# Designing a minibinder for a CheX-like protein

This site poses a problem of mixed chemistry: leucine and isoleucine side chains lie among asparagines and glutamates on a largely helical surface. A binder has to cover the greasy patches without leaving polar groups buried and unpaired. The target is a chemotaxis phosphatase CheX-like domain-containing protein from Pirellulaceae, possibly just one domain of it.

Target sequence: MTTASSSIPAEEVGSFFHNLLGLQIKAVDCDGEVAAAAVAVYNDGEGNPAGYIVTDVACAAILGAGLTQIPPGIVKDSIKDGKIAENLCENVGEVFNIAVNLLPSHQSRHFVLQGAEYDGSSELPSADKITLDQSFELDVQRYGKGKMRLIQC

Starting binder, 82 residues: DMSIKEVIDFVRAAKEGGMKKRAFKILMVRILKRMVEEEGSEELEEVYEEVLEILEEYEDQKEAAEKVLEVLEGYEEFLKSQ

Predicted starting complex, target first:
């Protein structure tokens, strides 16, 4: 079966997080690498890893802090430490629970969050299995800029 | 600018992913309150009030999400019948 690639407009990514966080968010396509500081893995209906959301430290910290409106100092600290603050990881996980809705389904695929890692240990799928690979820079009111990568196999 | 379908998709994801009730309540209130403020229909205000009651009544997150989903799906069907 040929998979028809259906890229996600950056505006839809921005709108999704605007609706989730209640903050003004500008999302733009970006070509740069996204450091894999947080990696969420999503399984398809057969239980196989088939979707990934990858963020740098800044993006994960921004989304985690933004979820419950924690003051931005924790984001600055996370960036300085090169590591997502430990007390943000639960919030980031909750964002990833909902962010499954960013992974487009062209075959009525049903994605379910398997889990997330915050220690750089996650393996990303080999390039020959990837059918969608988009990166974005998010500029989030109050919190700053971070990068996110969406991968679908 | 969330549509009712997008809110339903959010609740389904929160239920399936086991979102903790505190986060679920925060987001449901944020989303629905904004929709009511933007649209202001009596029917949507009743939906919002009913969802608030469910969130207070049910301690279990999945049960609360199931009841919220029933309310939202009913509202979606109401809108389609207009």
């Amino acid at each position: 079966m040929t998979t028809a690639s259906s890229s996600i407009p950056a505006e839809e990514v921005g709108s999704f997080f605007h609706n989730l966080l209640g903050l003004q968010i500008k999302a733009v396509d970006c070509d740069g690498e996204v450091a894999a500081a947080a990696v969420a893995v999503y399984n398809d209906g057969e239980g196989n890893p088939a979707g990934y959301i990858v963020t740098d430290v800044a993006c994960a910290a921004i989304l985690g802090a933004g979820l419950t409106q924690i003051p931005p100092g924790i984001v600055k600290d996370s960036i300085k430490d090169g590591k997502i603050a430990e007390n943000l990881c639960e919030n980031v996980g909750e964002v990833f629970n909902i962010a499954v809705n960013l992974l487009p389904s062209h075959q009525s695929r049903h994605f379910v969050l398997q889990g997330a890692e915050y220690d750089g240990s996650s393996e990303l799928p080999s390039a020959d299995k990837i059918t969608l690979d988009q990166s974005f820079e998010l500029d989030v009111q109050r919190y700053g800029k971070g990068k996110m990568r969406l991968i679908q196999c | 600018d969330m549509s009712i379908k997008e809110v339903i998709d959010f609740v389904r994801a929160a239920k399936e992913g086991g979102m903790k009730k505190r986060a679920f309540k925060i987001l449901m209130v944020r989303i629905l309150k904004r929709m009511v403020e933007e649209e202001g229909s009596e029917e949507l205000e009743e939906v919002y009030e009913e969802v608030l009651e469910i969130l207070e009544e049910y301690e279990d997150q999945k049960e609360a999400a199931e009841k919220v989903l029933e309310v939202l799906e009913g509202y979606e069907e109401f809108l389609k019948s207009q």

Every structure and binding outcome here is computed, and none is measured. Each design adds substitutions to the parent sequence, the best one so far, and is compared with it.

## Design 1: M19G, R22D, R34K

Q: How does the binder respond to M19G in a loop, with R22D and R34K in helix 2?

A: It ranks far worse, and no reliable pose emerges. In the parent, M19 rests against target E94 and I98, R22 grazes target T68, and R34 hydrogen-bonds to the backbone of target N19. Losing the methionine side chain plausibly hurts, but the three effects cannot be separated.

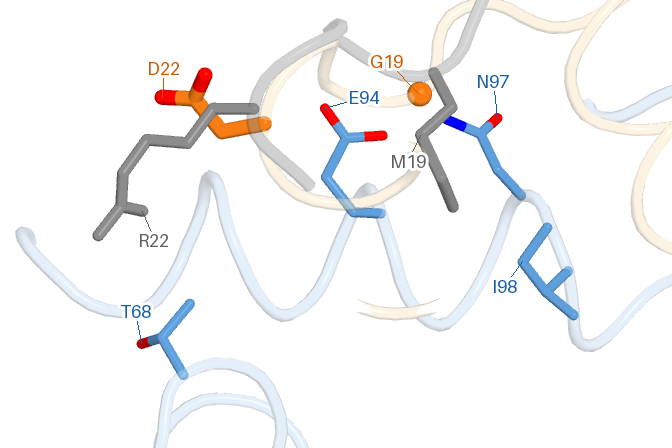
M19G and R22D laid onto the earlier pose near target T68, E94, N97 and I98, with old side chains gray, new ones orange and target residues blue. Throughout, dashed lines are the polar contacts of just the one model drawn; the discussion ignores those that don't recur across predictions.

## Design 2: G17R, G18M, L27E

Q: What follows from G17R and G18M, at the end of helix 1, together with L27E?

A: Computed binding falls steeply, leaving the binder's placement uncertain. Both parent glycines only brush target N97, while L27 lies against target L20 and L67. A charge between those leucines is probably costly, and larger residues may also strain the glycine turn.

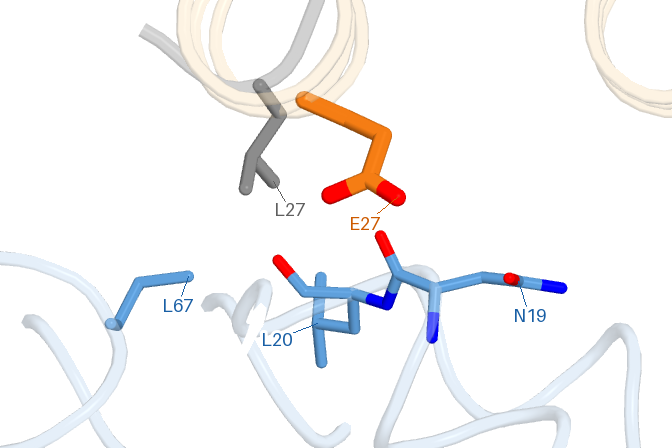
L27E beside target N19, L20 and L67.

## Design 3: M2F

Q: What does M2F do in the binder's N-terminal loop?

A: The modelled interface improves. The methionine rests on target N19 alone, whereas phenylalanine also reaches target F16 and L20. Its broad ring likely covers this nonpolar patch better, although binder E16 stops packing against target H110. This becomes the parent sequence.

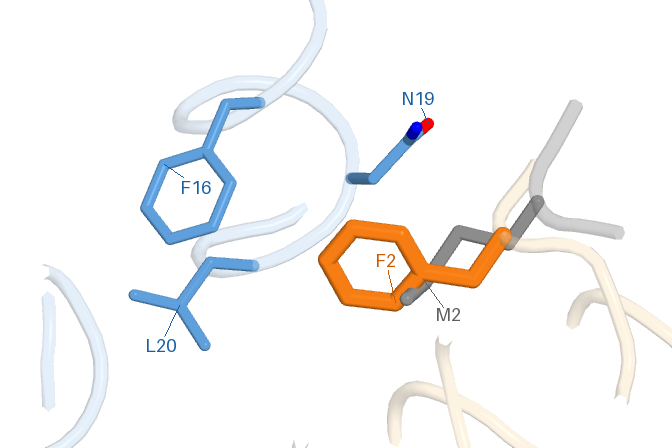
M2F with target F16, N19 and L20.

## Design 4: F2M, I26Q

Q: What happens when F2M is paired with I26Q in helix 2?

A: The design ranks far worse. Methionine gives up target F16 and L20, reversing the previous gain. Binder Q26 skims only target T68, where isoleucine also brushed L67. Binder L27 loses target L67 and binder D1 loses its backbone bond to target N19, so I26Q may add to the damage, despite new packing by binder F10.

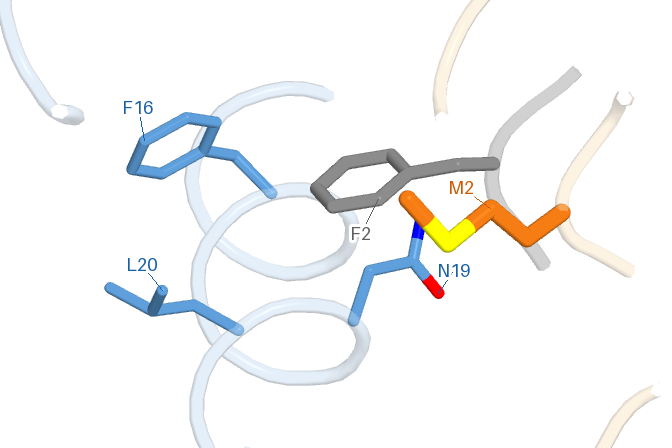
F2M next to target F16, N19 and L20.

## Design 5: D9L, A14Q, I26F

Q: How do the helical substitutions D9L, A14Q and I26F fare?

A: A much weaker binder is expected, with no dependable pose. The parent's D9 makes a backbone hydrogen bond to target N101, while A14 lightly touches target I98 and I26 grazes target L67 and T68. Larger side chains may crowd these spots, though none is tested alone.

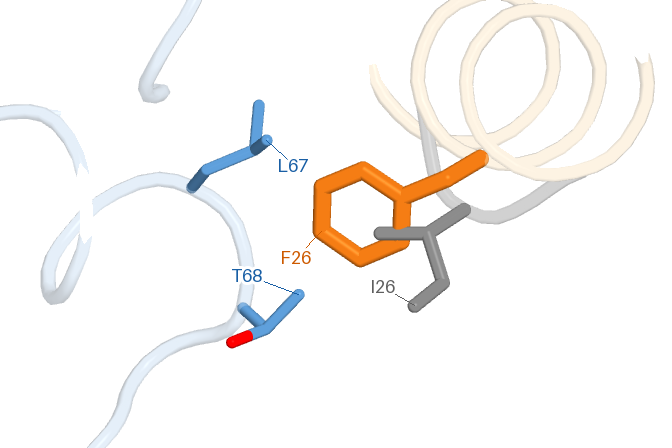
I26F near target L67 and T68.

## Design 6: A13S

Q: What is the effect of A13S in helix 1?

A: It is predicted to destabilize the complex greatly, and no convincing pose remains. Binder A13 sits against target I98. Serine adds only a hydroxyl, but that group probably sheds water without finding a partner, and serine also favors helices less than alanine does.

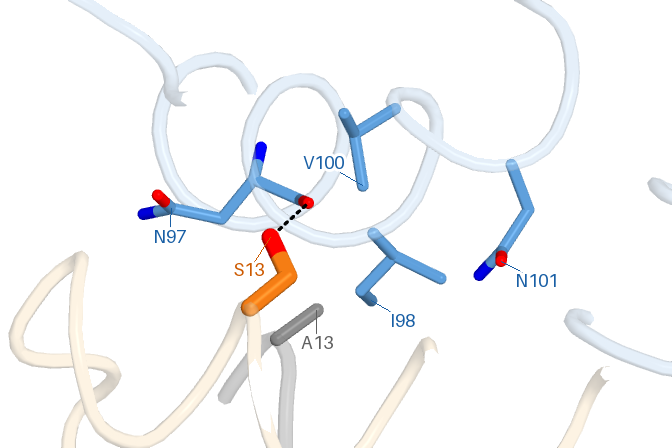
A13S among target N97, I98, V100 and N101.

## Design 7: M19I

Q: How does the binder's loop take M19I?

A: The modelled interface deteriorates severely, to the point that the pose is unresolved. Binder M19 lies across target E94 and I98. Isoleucine is also hydrophobic, so shape is the likely issue: it branches near the backbone and lacks methionine's flexible reach.

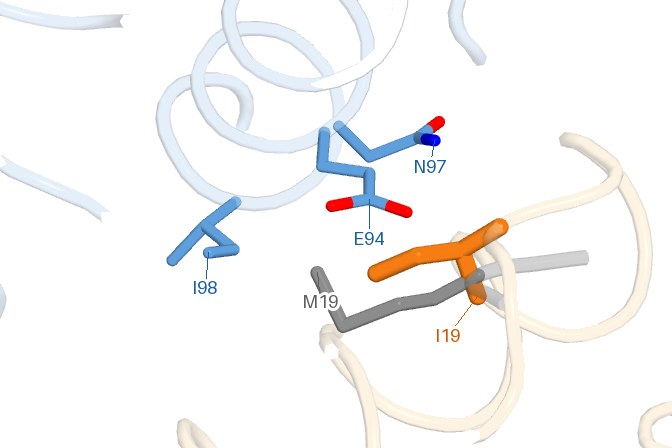
M19I by target E94, N97 and I98.

## Design 8: D1S, E16D

Q: What comes of D1S at the N-terminus and E16D in helix 1?

A: Computed binding goes up. Binder S1 keeps the backbone hydrogen bond to target N19. D16 gives up glutamate's bond to target H110 and just reaches target V112, while binder R34 loses its bond to target N19. These contacts do not explain the gain. Both substitutions enter the parent sequence.

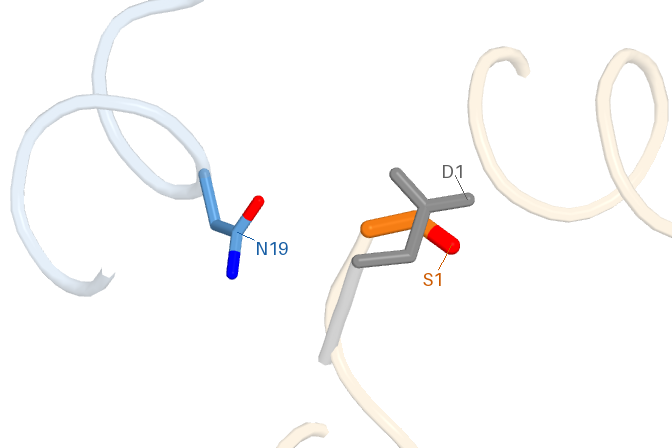
D1S alongside target N19.

## Design 9: S1G, D9Y, M19I

Q: Where does combining S1G, D9Y and M19I leave the binder?

A: It ranks far worse and has no trustworthy pose. In the parent, S1 bonds to target N19, D9 to target N101 and now Q107, and M19 covers target E94 and I98. M19I was damaging alone, so this says little about the other two.

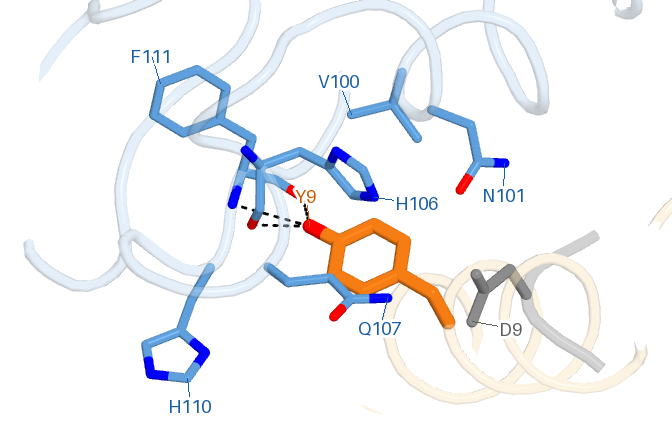
D9Y with target V100, N101, H106, Q107, H110 and F111.

## Design 10: G17S, R30T

Q: What do G17S in helix 1 and R30T in helix 2 do?

A: Computed binding drops sharply, with no settled placement. The parent's G17 makes a backbone hydrogen bond to target N97. Its R30 lies on target L21 and bonds to the backbone of target L20 and L67. Threonine is probably too short for that bridge, though serine may contribute.

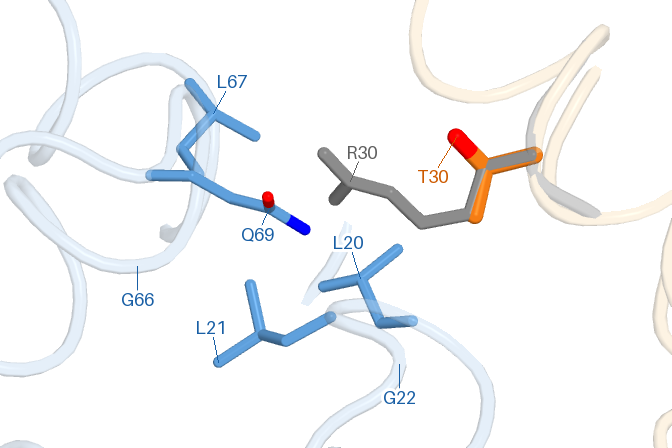
R30T laid onto the earlier pose near target L20, L21, G66 and L67.

## Design 11: K5R, G18L, R22E

Q: How does a binder carrying K5R, G18L and R22E compare?

A: It ranks worse. The original residues touch the target only lightly: K5 at Q107, G18 at N97, and R22 at T68 and N91. None of the replacements holds a lasting contact. Reversing charge near target E90 or losing a flexible glycine could be responsible.

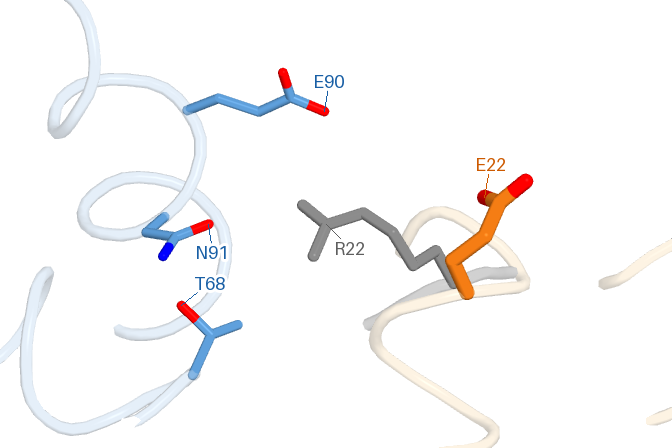
R22E near target T68, E90 and N91.

## Design 12: F2N, K5T

Q: What results from F2N and K5T near the N-terminus?

A: The pair is predicted to destabilize the complex badly, and the pose becomes unreliable. Binder F2 covers target F16, N19 and L20, whereas K5 merely skims target Q107. Trading the ring for a small polar amide is the likelier cause.

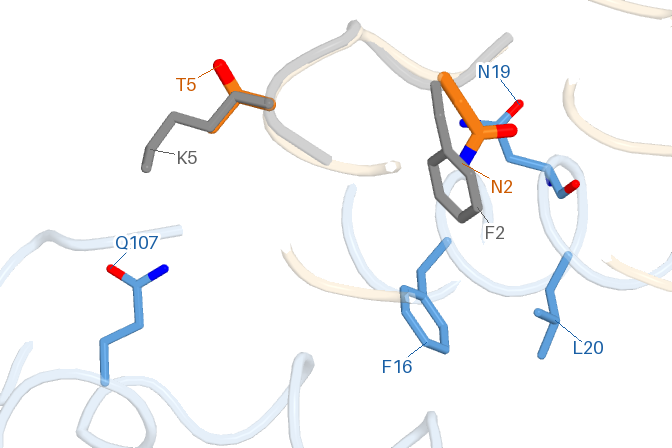
F2N and K5T laid onto the earlier pose by target F16, N19, L20 and Q107.

## Design 13: S1L, A14L

Q: What happens with two added leucines, S1L and A14L?

A: The modelled interface deteriorates greatly. Binder L1 loses the backbone bond to target N19. L14 presses on target I98, which alanine only grazed, but binder A13 loses I98, and binder D9 and G17 lose their bonds to target N101 and N97. Binder F10 and I26 gain packing, suggesting that the added bulk shifts the fit.

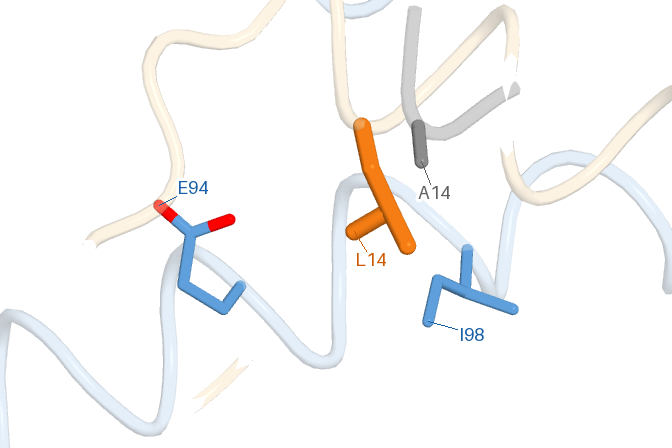
A14L beside target E94 and I98.

## Design 14: F2Y, I26A, R30S

Q: How does F2Y fare with I26A and R30S in helix 2?

A: This is expected to be a far weaker binder, lacking a credible pose. Tyrosine adds a hydroxyl to the ring that meets target F16 and L20, and alanine shortens a residue grazing target L67 and T68. Serine probably cannot replace R30's bonds to the target backbone, so tyrosine's own effect stays unknown.

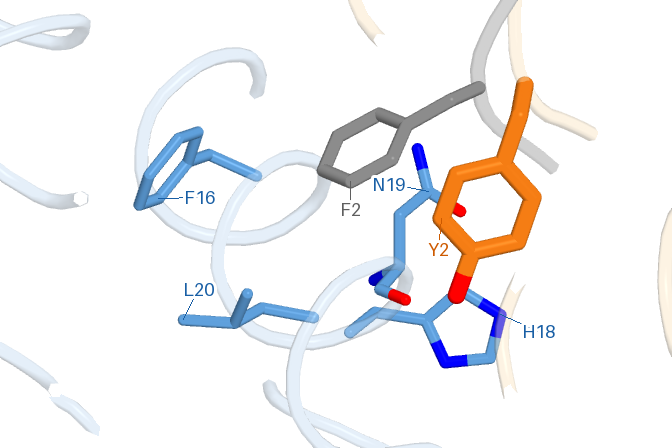
F2Y laid onto the earlier pose with target F16, H18, N19 and L20.

## Design 15: M19K, R22I

Q: What is the outcome of M19K with R22I?

A: The design ranks far worse, and its position on the target is uncertain. Lysine might pair with target E94, but it also brings charge to where M19 covers target I98. Binder R22 only brushes target T68 and N91, making position 19 the stronger suspect.

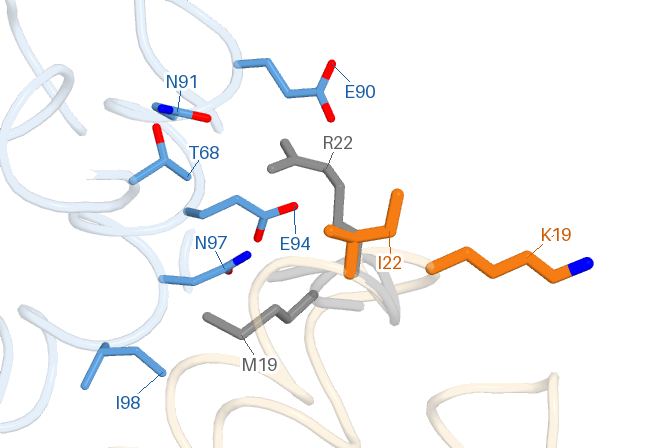
M19K and R22I laid onto the earlier pose near target T68, E90, N91, E94 and I98.

## Design 16: K20R

Q: What does the loop substitution K20R do?

A: Computed binding goes down. Lysine forms a salt bridge with target E90 and a backbone hydrogen bond to target E94. Arginine keeps both and adds packing and a salt bridge at E94. The contacts leave the decline unexplained; an extra ion pair need not help.

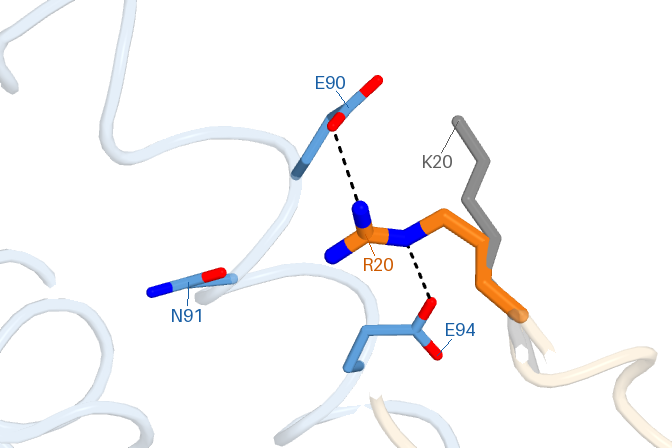
K20R with target E90, N91 and E94.

## Design 17: F2L, R34E

Q: How do F2L and the charge reversal R34E compare with the parent?

A: They are predicted to destabilize the complex severely, leaving no clear pose. Leucine offers less surface than the ring lying on target F16, N19 and L20. Binder R34 only grazes target H18 and G22, but its charge may still matter.

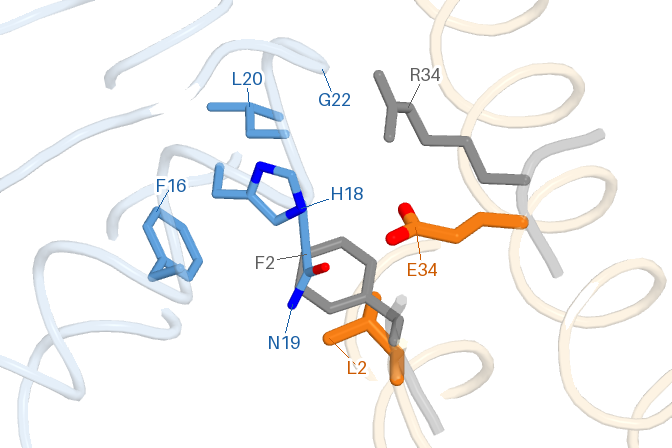
F2L and R34E among target F16, H18, N19, L20 and G22.

## Design 18: D9P

Q: What is the effect of D9P within helix 1?

A: The binder ranks far worse. Proline rests on target Q107 but loses aspartate's hydrogen bonds to Q107 and N101. Binder F2 also slips off target L20, and binder A13 off target I98, consistent with proline distorting the helix.

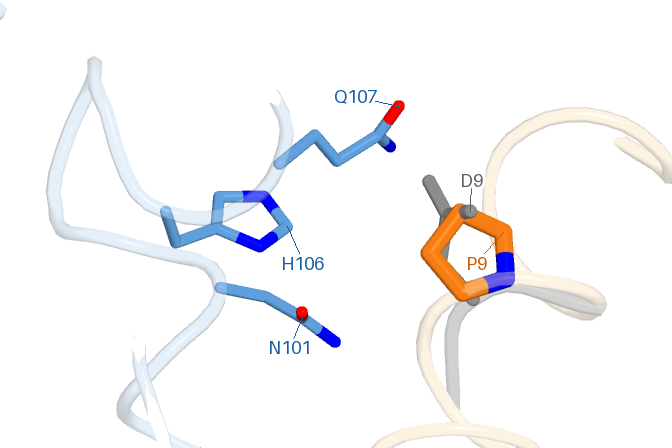
D9P near target N101, H106 and Q107.

## Design 19: F10I, E37D, Q61S

Q: What comes of F10I in helix 1, E37D in helix 2 and Q61S in helix 4?

A: The modelled interface improves. Binder I10 keeps target I98 but no longer reaches target L20, and binder G17 loses its bond to target N97. Positions 37 and 61 make no lasting target contact before or after. The contacts offer no clear reason, and no single substitution can be credited. All three are kept.

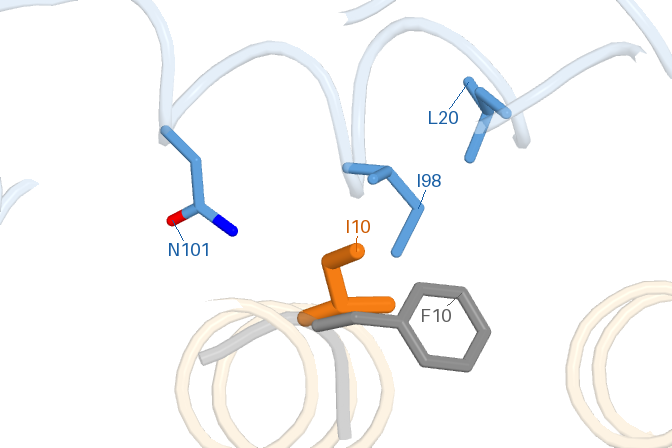
F10I with target L20, I98 and N101.

## The best design overall

Design 19 is the best, combining D1S, M2F, F10I, E16D, E37D and Q61S. It ranks far better than the starting binder, and its interface is predicted with confidence.

Final sequence: SFSIKEVIDIVRAAKDGGMKKRAFKILMVRILKRMVDEEGSEELEEVYEEVLEILEEYEDSKEAAEKVLEVLEGYEEFLKSQ

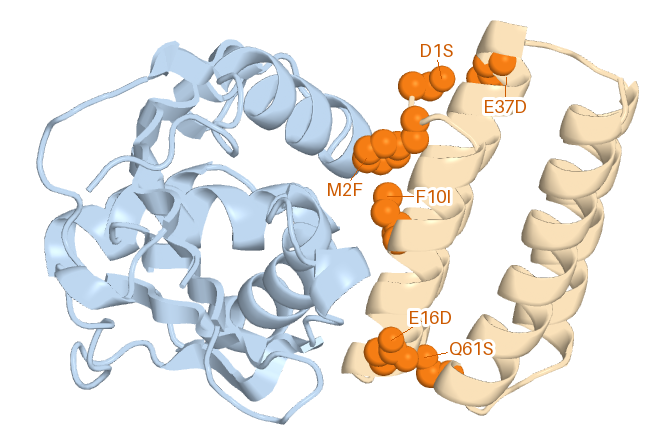
The whole final complex, with the target pale blue, the binder pale orange and side chains that differ from the start as orange spheres.

## What this target wants from a binder

The predictions favor phenylalanine at binder position 2, covering target F16, N19 and L20. Around target I98 they favor closely fitted nonpolar residues: small alanine at 13, flexible methionine at 19 and, less certainly, isoleucine at 10. Binder A23 rests on target E94, and L27 covers target L20 and L67.

Polar contacts frame this packing. The models favor aspartate at binder position 9, by target N101 and Q107, and lysine over arginine at 20, by target E90 and E94. Binder R30 reaches the backbone of target L20 and L67, though it and L27 are changed only alongside other residues. In the final model, binder S1 bonds to target N19, D16 rests on target V112, and R34 bonds to target H18.

The clearest things to avoid in the binder are serine at 13, isoleucine at 19 and proline at 9. Combined substitutions also caution against shrinking residue 2, shortening 30, placing charge at 27 or adding bulk at 14.